# Changing a nanobody against an L,D-transpeptidase

Target, an L,D-transpeptidase from Hyphomicrobiales: MKLAPKAPLDPALARTTVDFATREPVGTLVVETAERRLYLVQPGGKAMRYPVSVGRAGLAWTGRAEIDRKLEWPDWNPAPEMIGRHPDLPPRLEGGPFSPIGARALYLAQNRRDTLYRIHGTNEPETIGQAVSSGCIRMLNEDVMDLYGRVPVGTKVVVR

Starting nanobody, numbered sequentially along the chain: QVQLVESGGGLAKPGGSLRLSCVATGTKFTHSRMGWYRQAPGKDRELVAEIPSSGATDYADSVKGRFTISRDDAKNAVYLQMSDLKSEDTAVYYCNIGRAFSDSEGRIVIMYWGQGTRVTVSS

Predicted structure:
């Protein structure tokens, strides 16, 4: 069961293979925050390019990490301070097509420490490709499902 | 606990009218987007109409001119007036509320759903 699309996907936001010159090894994820794009490095100077939403300028996390954990249809847990401000919120929302974290989540760590930075899906596909006030990287559910199937735990991620 | 309760569904003839109601309890939704979705057997759930807290309403092309969404924030309620009903309108209709939260790092939307009310249009 899923929600039907509200409107057709903008063709400029379709995932596609592109030329991508980089020193990063094949299999690396490169997030270009200024472009609002994520690249999976492929052989032959190519990459699969995905549209993303990122945090607004000056607040975006940058750095090098690796995928430490992957979950399908993850539960969403509001932060304790959010529960304090909104005590009517449940402490956990079961994963599903209506969840704010969407279809998949890729969790980023440095030296086995959680960075709290995530690459995940969304229940608001109309925001993808925009610089919204988000700390995490959001993707269309179809795109994060595709990426999830391509990258193993241990995949290197460069956010720049 | 937030609860959404739909009512007003039932059997109608082609060309007929129904008025769906949805009342929310557990918190106020004054700043929330409210809407109606529907799901016919074997199909994905689709947007019918949505009404933001401010700004323009939005309708699926298939219902424009026939359906009108409205809200009553004092009653924490959203309504769908359905006119000129067609057999293609047969579905379970679901109330939806999108509650937005914002902080300095982003916006998230938590979606709430009712249990649904059945609408059947047949000759």
């Amino acid at each position: 069961m899923k929600l039907a699309p509200k409107a057709p996907l903008d063709p400029a936001l379709a995932r596609t293979t592109v030329d991508f010159a980089t020193r990063e090894p094949v299999g690396t994820l490169v997030v270009e925050t200024a472009e609002r794009r994520l690249y999976l490095v492929q052989p032959g100077g190519k990459a699969m390019r995905y549209p993303v939403s990122v945090g607004r300028a000056g607040l975006a996390w940058t750095g090098r990490a690796e995928i430490d954990r992957k979950l399908e249809w993850p539960d969403w847990n509001p932060a304790p301070e959010m529960i304090g401000r909104h005590p009517d919120l449940p402490p956990r929302l079961e994963g599903g097509p209506f969840s704010p974290i969407g279809a998949r989540a890729l969790y980023l760590a440095q030296n086995r420490r959680d960075t709290l930075y995530r690459i995940h899906g969304t229940n608001e596909p109309e925001t993808i490709g925009q610089a919204v006030s988000s700390g995490c990287i959001r993707m269309l559910n179809e795109d994060v499902m595709d990426l999830y199937g391509r990258v193993p735990v241990g995949t290197k991620v460069v956010v720049r | 606990q937030v609860q959404l309760v739909e009512s007003g569904g039932g059997l109608a003839k082609p060309g007929g009218s129904l008025r769906l109601s949805c009342v929310a309890t557990g918190t106020k939704f004054t700043h929330s987007r409210m809407g109606w979705y529907r799901q016919a057997p074997g199909k994905d759930r689709e947007l019918v109409a949505e009404i933001p807290s401010s700004g323009a309403t939005d309708y699926a092309d298939s219902v424009k001119g026939r359906f009108t969404i409205s809200r009553d924030d004092a009653k924490n309620a959203v309504y769908l007036q359905m006119s000129d009903l067609k057999s293609e309108d047969t579905a379970v209709y679901y109330c939806n509320i999108g509650r937005a939260f914002s902080d300095s790092e982003g916006r998230i939307v938590i979606m709430y759903w009712g249990q649904g009310t059945r609408v059947t249009v047949s000759s």

All structures and outcomes here come from computer predictions, not measurements.

## R99Y, E105P and G106R

Problem: Do these changes reduce the binder's predicted affinity?

Solution: Yes, it seems to fall sharply, and no reliable pose emerges. In the parent, Arg99 forms a salt bridge with target Asp88, while the backbones of Glu105 and Gly106 hydrogen-bond to target Gly135 and Ser133. Losing the bridge or stiffening CDR3 with proline could be responsible. The starting design remains the parent.

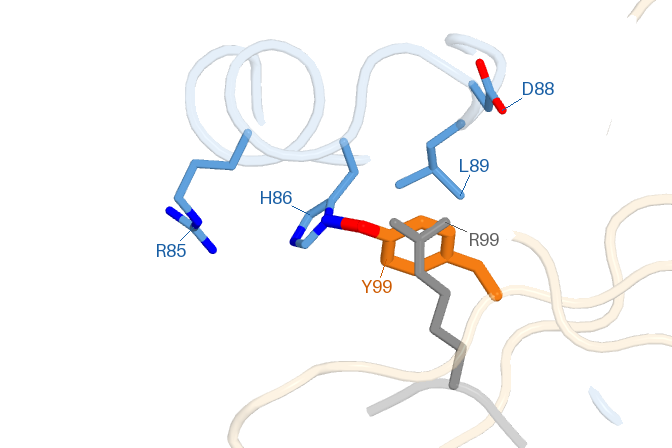
R99Y near target Arg85, His86, Asp88 and Leu89, with the old side chain gray, the new one orange and target residues blue. Here and below, any dashes link polar atoms that lie close in one sampled model; only those that persist from model to model count as bonds in the text.

## F101D and I108V

Problem: Where does this mutant land relative to the parent?

Solution: Far below it, with no dependable predicted pose. Binder Phe101 rests against target Met82, His86 and Leu89, and Ile108 against target Trp76 and Met82. A charged aspartate and a smaller valine probably cover this largely nonpolar patch poorly.

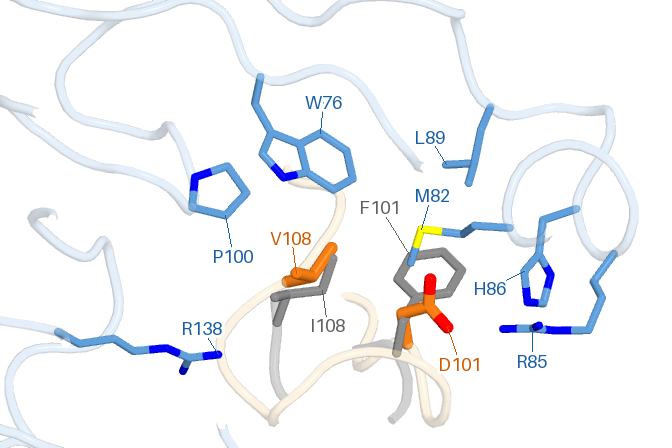
I108V and F101D laid onto the parent's pose, near target Trp76, Met82, His86 and Leu89.

## F101N and S104G

Problem: Does this mutant hold the target more tightly?

Solution: Seemingly not; its predicted grip loosens greatly, and its placement is uncertain. Binder Ser104 has no lasting contact to lose, so suspicion falls on replacing the Phe101 ring with a short polar group, although glycine may also loosen the loop.

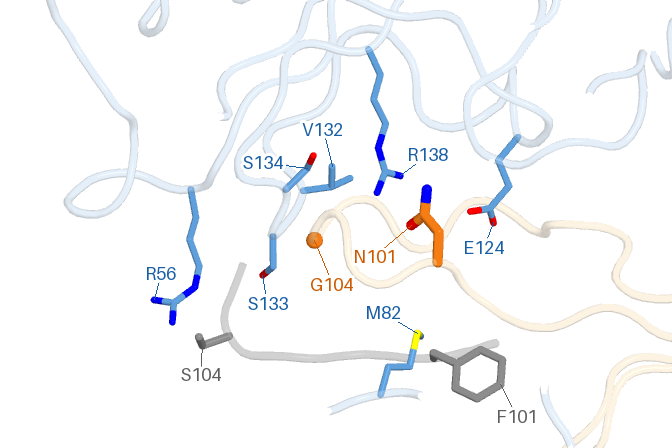
F101N and S104G laid onto the parent's pose, with target Arg56, Met82, Ser133 and Arg138.

## T27D and G106L

Problem: Do these changes reduce predicted affinity?

Solution: No, it seems to increase, and this mutant becomes the parent. Where Gly106 bonds to the backbone of target Ser133, Leu106 lies against target Met82 and His86, plausibly burying more surface. Asp27 gives up threonine's faint contact with target Asp88.

The pose also shifts: binder Arg33 gains a salt bridge to target Glu126, while binder Arg45 loses its backbone bonds to target Lys2 and Ala4. Neither change can be credited alone.

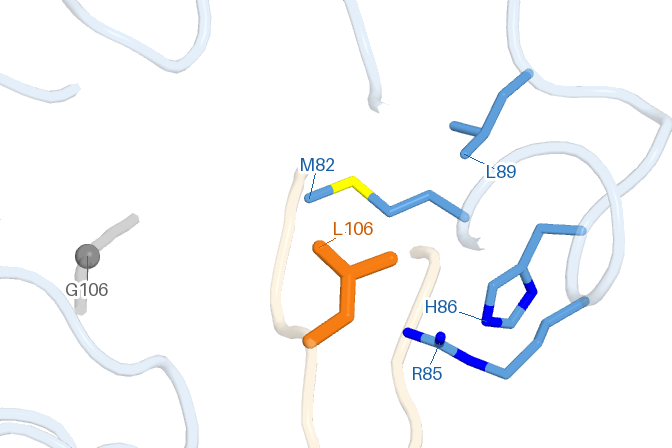
G106L near target Met82, Arg85, His86 and Leu89, with the old binder laid onto the new pose.

## D103I and Y112R

Problem: Where does this pair place the mutant against its parent?

Solution: Far below, and the prediction settles on no clear pose. Isoleucine cannot reproduce Asp103's salt bridge to target Arg85 or its hydrogen bond to target His86, a likely cost. Binder Tyr112 has no stable contact, but its replacement may matter too.

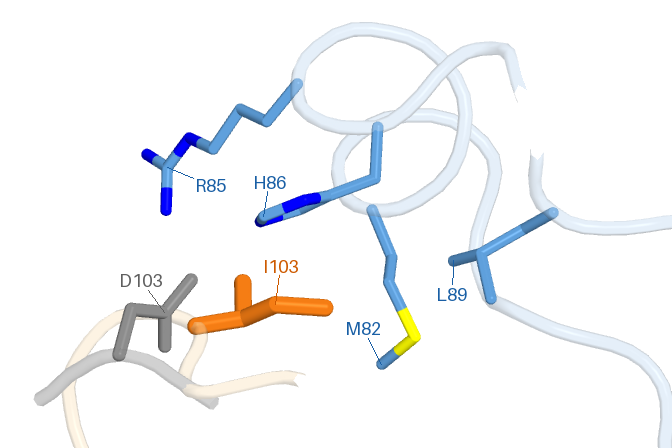
D103I near target Met82, Arg85, His86 and Leu89.

## E50N, E105Y and Y112I

Problem: Do these changes tighten the binder's hold?

Solution: Seemingly not; the modelled grip loosens. Glu105's salt bridge to target Arg85 gives way to a tyrosine that only grazes target Ser134, which may explain the decline. Asn50 loses light contacts with target Pro5 and Lys6, and binder position 112 stays unengaged.

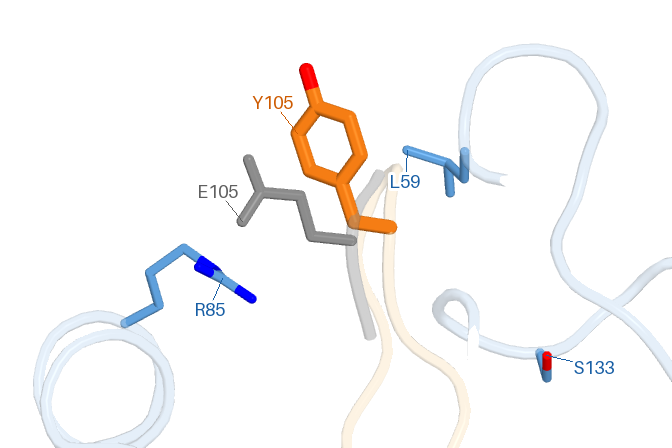
E105Y with target Leu59, Arg85 and Ser133.

## S32G, R99G and R107K

Problem: Does this combination lower predicted affinity?

Solution: Yes, it seems to drop steeply, and the binder adopts a different pose. Gly99 loses the salt bridge to target Asp88. Lys107, though still positive, contacts target Glu124 without arginine's salt bridge, and Gly32 loses only marginal contacts. The two arginines probably help orient CDR3.

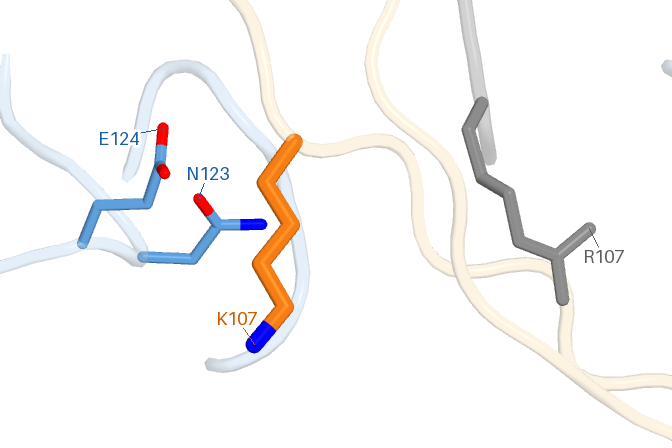
R107K beside target Asn123 and Glu124, with the old binder laid onto the new pose.

## F101Y, S102R and L106E

Problem: Where does this mutant stand relative to the parent?

Solution: Above it in the prediction, so all three changes carry forward. Tyr101 keeps a ring against target His86 and Leu89, reaches target Met82 and hydrogen-bonds to target Asp88. Binder Ser32 also gains a hydrogen bond to target Glu124.

These gains may outweigh two apparent costs: Arg102 sits near the like-charged target Arg56, and Glu106 trades leucine's packing for slight contact with target Ser134, Gly135 and Cys136.

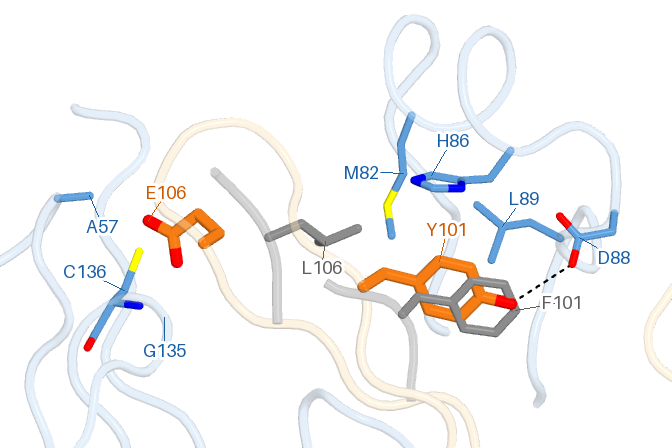
L106E and F101Y with target Met82, His86, Asp88, Leu89, Gly135 and Cys136.

## D27T, I108V and V109T

Problem: Does this mutant grip the target more firmly?

Solution: Seemingly not; its predicted hold weakens. Val108 still meets target Trp76 and Pro100 but no longer reaches Met82 in that patch. Thr109 adds a hydrogen bond to target Glu124 as binder Ser32 loses its own, and Thr27 just brushes target Asp88. Reduced packing is a plausible cause.

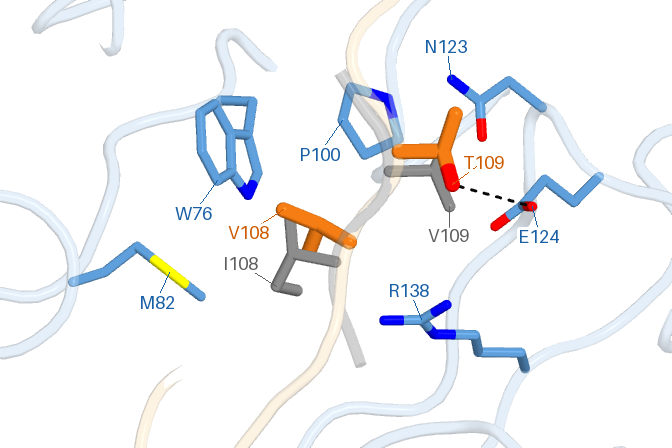
I108V and V109T with target Trp76, Met82, Pro100, Asn123 and Glu124.

## D58E and Y112Q

Problem: Do these changes weaken predicted affinity?

Solution: Yes, it seems to decrease. Glu58 keeps aspartate's salt bridge to target Lys6 but not its packing there. Gln112 loses tyrosine's glancing contacts with target Asp88, Leu89 and Pro90. These small differences do not clearly identify a cause.

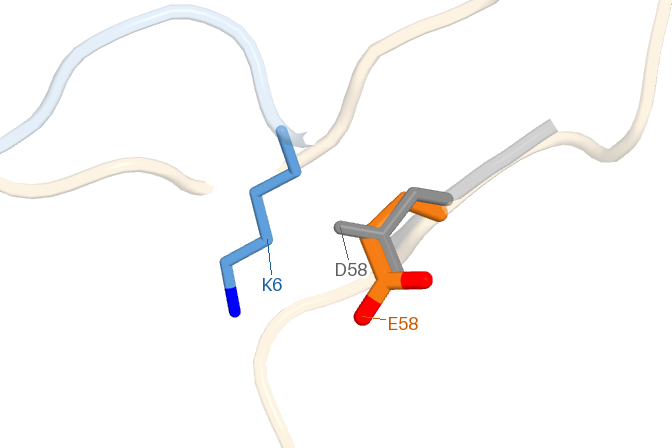
D58E beside target Lys6.

## R33L, S53E and V109A

Problem: Where does this mutant fall relative to the parent?

Solution: Far below it, without a trustworthy predicted pose. Leu33 cannot keep arginine's salt bridge to target Glu126, and Glu53 may repel that same residue. Alanine also shortens Val109, which lies against target Asn123 and Glu124. All three changes could hurt.

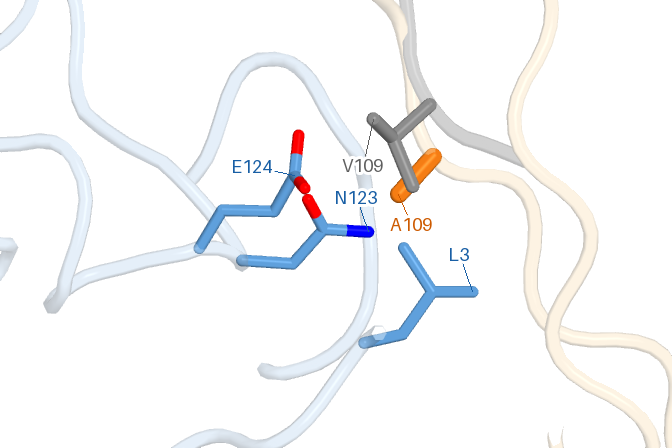
V109A with target Leu3, Asn123 and Glu124.

## I110W and Y112E

Problem: Does this mutant hold on more tightly?

Solution: Seemingly not; its computed grip is far looser, and no convincing pose appears. Binder Ile110 nestles among target Trp76, Pro90 and Leu93, where tryptophan may be too bulky. Glu112 could also bring negative charge close to target Asp88.

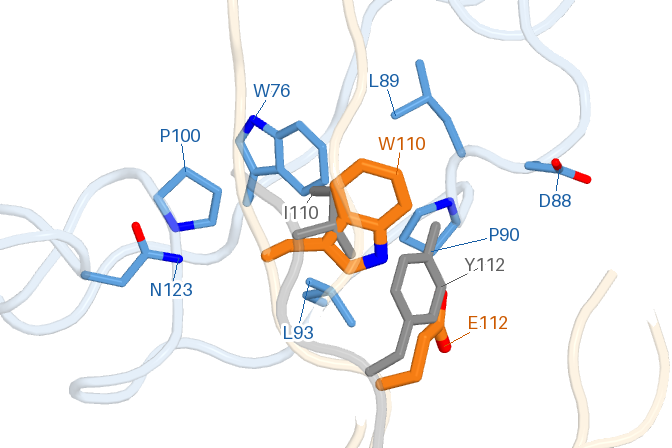
I110W and Y112E with target Trp76, Asp88, Pro90 and Leu93.

## Y101K and E106D

Problem: Does this pair reduce predicted affinity?

Solution: No, it seems steady, and the parent is kept. Lys101 still lies against target His86 and Leu89, and a salt bridge replaces the hydrogen bond to target Asp88. Its long carbon chain may stand in for the ring. Asp106 gains a hydrogen bond to the backbone of target Gly135.

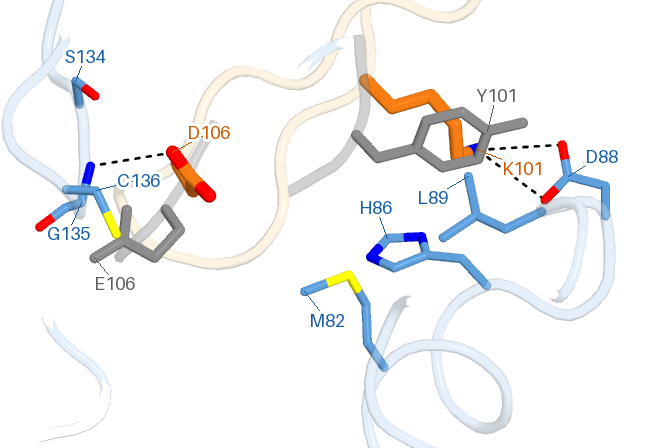
Y101K and E106D with target His86, Asp88, Leu89 and Gly135.

## D27T, V109T and I110V

Problem: Where do these changes leave the mutant against its parent?

Solution: Below it in the prediction. Val110 retains target Trp76 and Leu93 but loses target Pro90. Thr27 meets target Asp88, and Thr109 again bonds to target Glu124 while binder Ser32 lets go. D27T and V109T also appear in an earlier weaker mutant, so the shorter side chain at 110 cannot take sole blame.

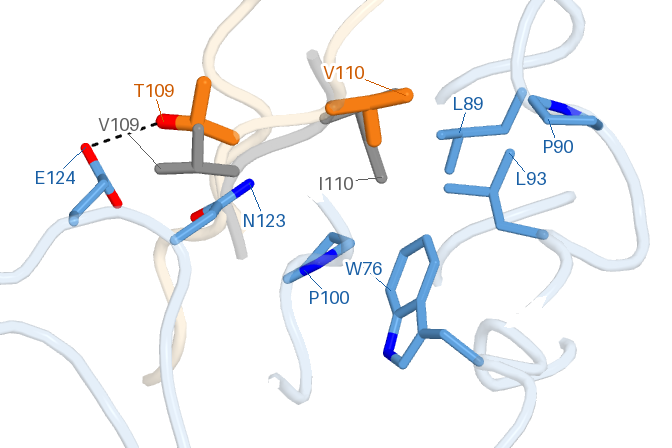
I110V and V109T with target Trp76, Pro90, Leu93, Asn123 and Glu124.

## S32N and R99K

Problem: Is this mutant's hold on the target tighter?

Solution: Seemingly not; it loosens in the model. Asn32 loses serine's hydrogen bond to target Glu124, while Lys99 preserves the salt bridge to target Asp88. The missing bond may be the cost, though lysine could also be an imperfect substitute for arginine.

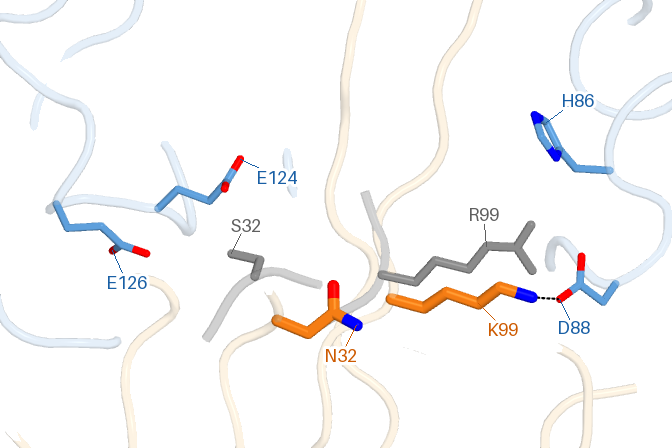
R99K and S32N with target His86, Asp88, Glu124 and Glu126.

## E50Y and I108G

Problem: Do these changes diminish predicted affinity?

Solution: Yes, it seems to fall a long way. Gly108 has no side chain to fill the space among target Trp76, Met82 and Pro100, probably the main loss. Tyr50 exchanges a bond to the backbone of target Lys6 for contacts with target Pro5 and Glu126, and binder Tyr37 and Arg45 come away from target Leu3.

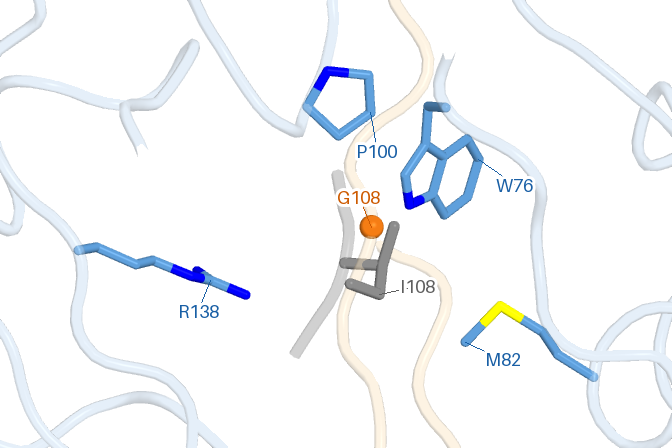
I108G with target Trp76, Met82, Pro100 and Arg138.

## D58L and R102D

Problem: Where does this mutant land relative to the parent?

Solution: Far above it in the prediction, and both changes are kept. Asp102 turns a like-charge encounter with target Arg56 into a salt bridge. Leu58 gives up its predecessor's salt bridge to target Lys6 but lies along target Lys6, Ala7 and Pro8. Binder Ser53 also gains hydrogen bonds to target Glu124 and Glu126. Charge matching and broader nonpolar contact may both contribute.

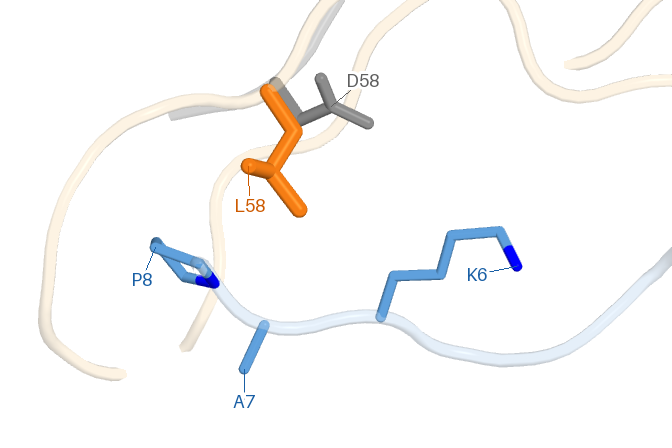
D58L beside target Lys6, Ala7 and Pro8.

## The resulting design

The last mutant is the best overall, predicted to bind far better than the start. It carries T27D, D58L, F101Y, S102D and G106E.

Final sequence: QVQLVESGGGLAKPGGSLRLSCVATGDKFTHSRMGWYRQAPGKDRELVAEIPSSGATLYADSVKGRFTISRDDAKNAVYLQMSDLKSEDTAVYYCNIGRAYDDSEERIVIMYWGQGTRVTVSS

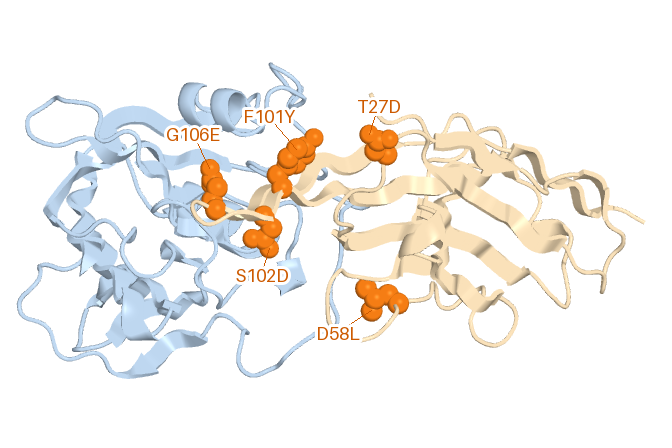
The whole final complex, with the target pale blue, the binder pale orange and side chains that differ from the start as orange spheres.

## What this target wants from a binder

Since every mutant combines changes, preferences at single positions are inferences. The predictions favor a nonpolar core in CDR3, with Ile108 and Ile110 around target Trp76 and Val109 against target Glu124. Binder position 101 suits a ring or long chain that covers target His86 and Leu89, perhaps best with a tip that bonds to target Asp88.

Around that core they favor complementary charges. Binder Arg33, Arg99 and Arg107 pair with target Glu126, Asp88 and Glu124, respectively, and binder Asp102, Asp103 and Glu106 with target Arg56, Arg85 and Arg138, although position 106 tolerates several side chains. They also favor binder Glu105 beside target Arg85, serines at binder positions 32 and 53 for hydrogen bonds, and Leu58 against the target's N-terminal stretch.

The predictions argue against shrinking binder positions 108 to 110, crowding 110, putting a short polar residue at 101 or removing the paired arginines. Binder Tyr112 is also best left alone: it makes little contact, yet every mutant replacing it fares worse.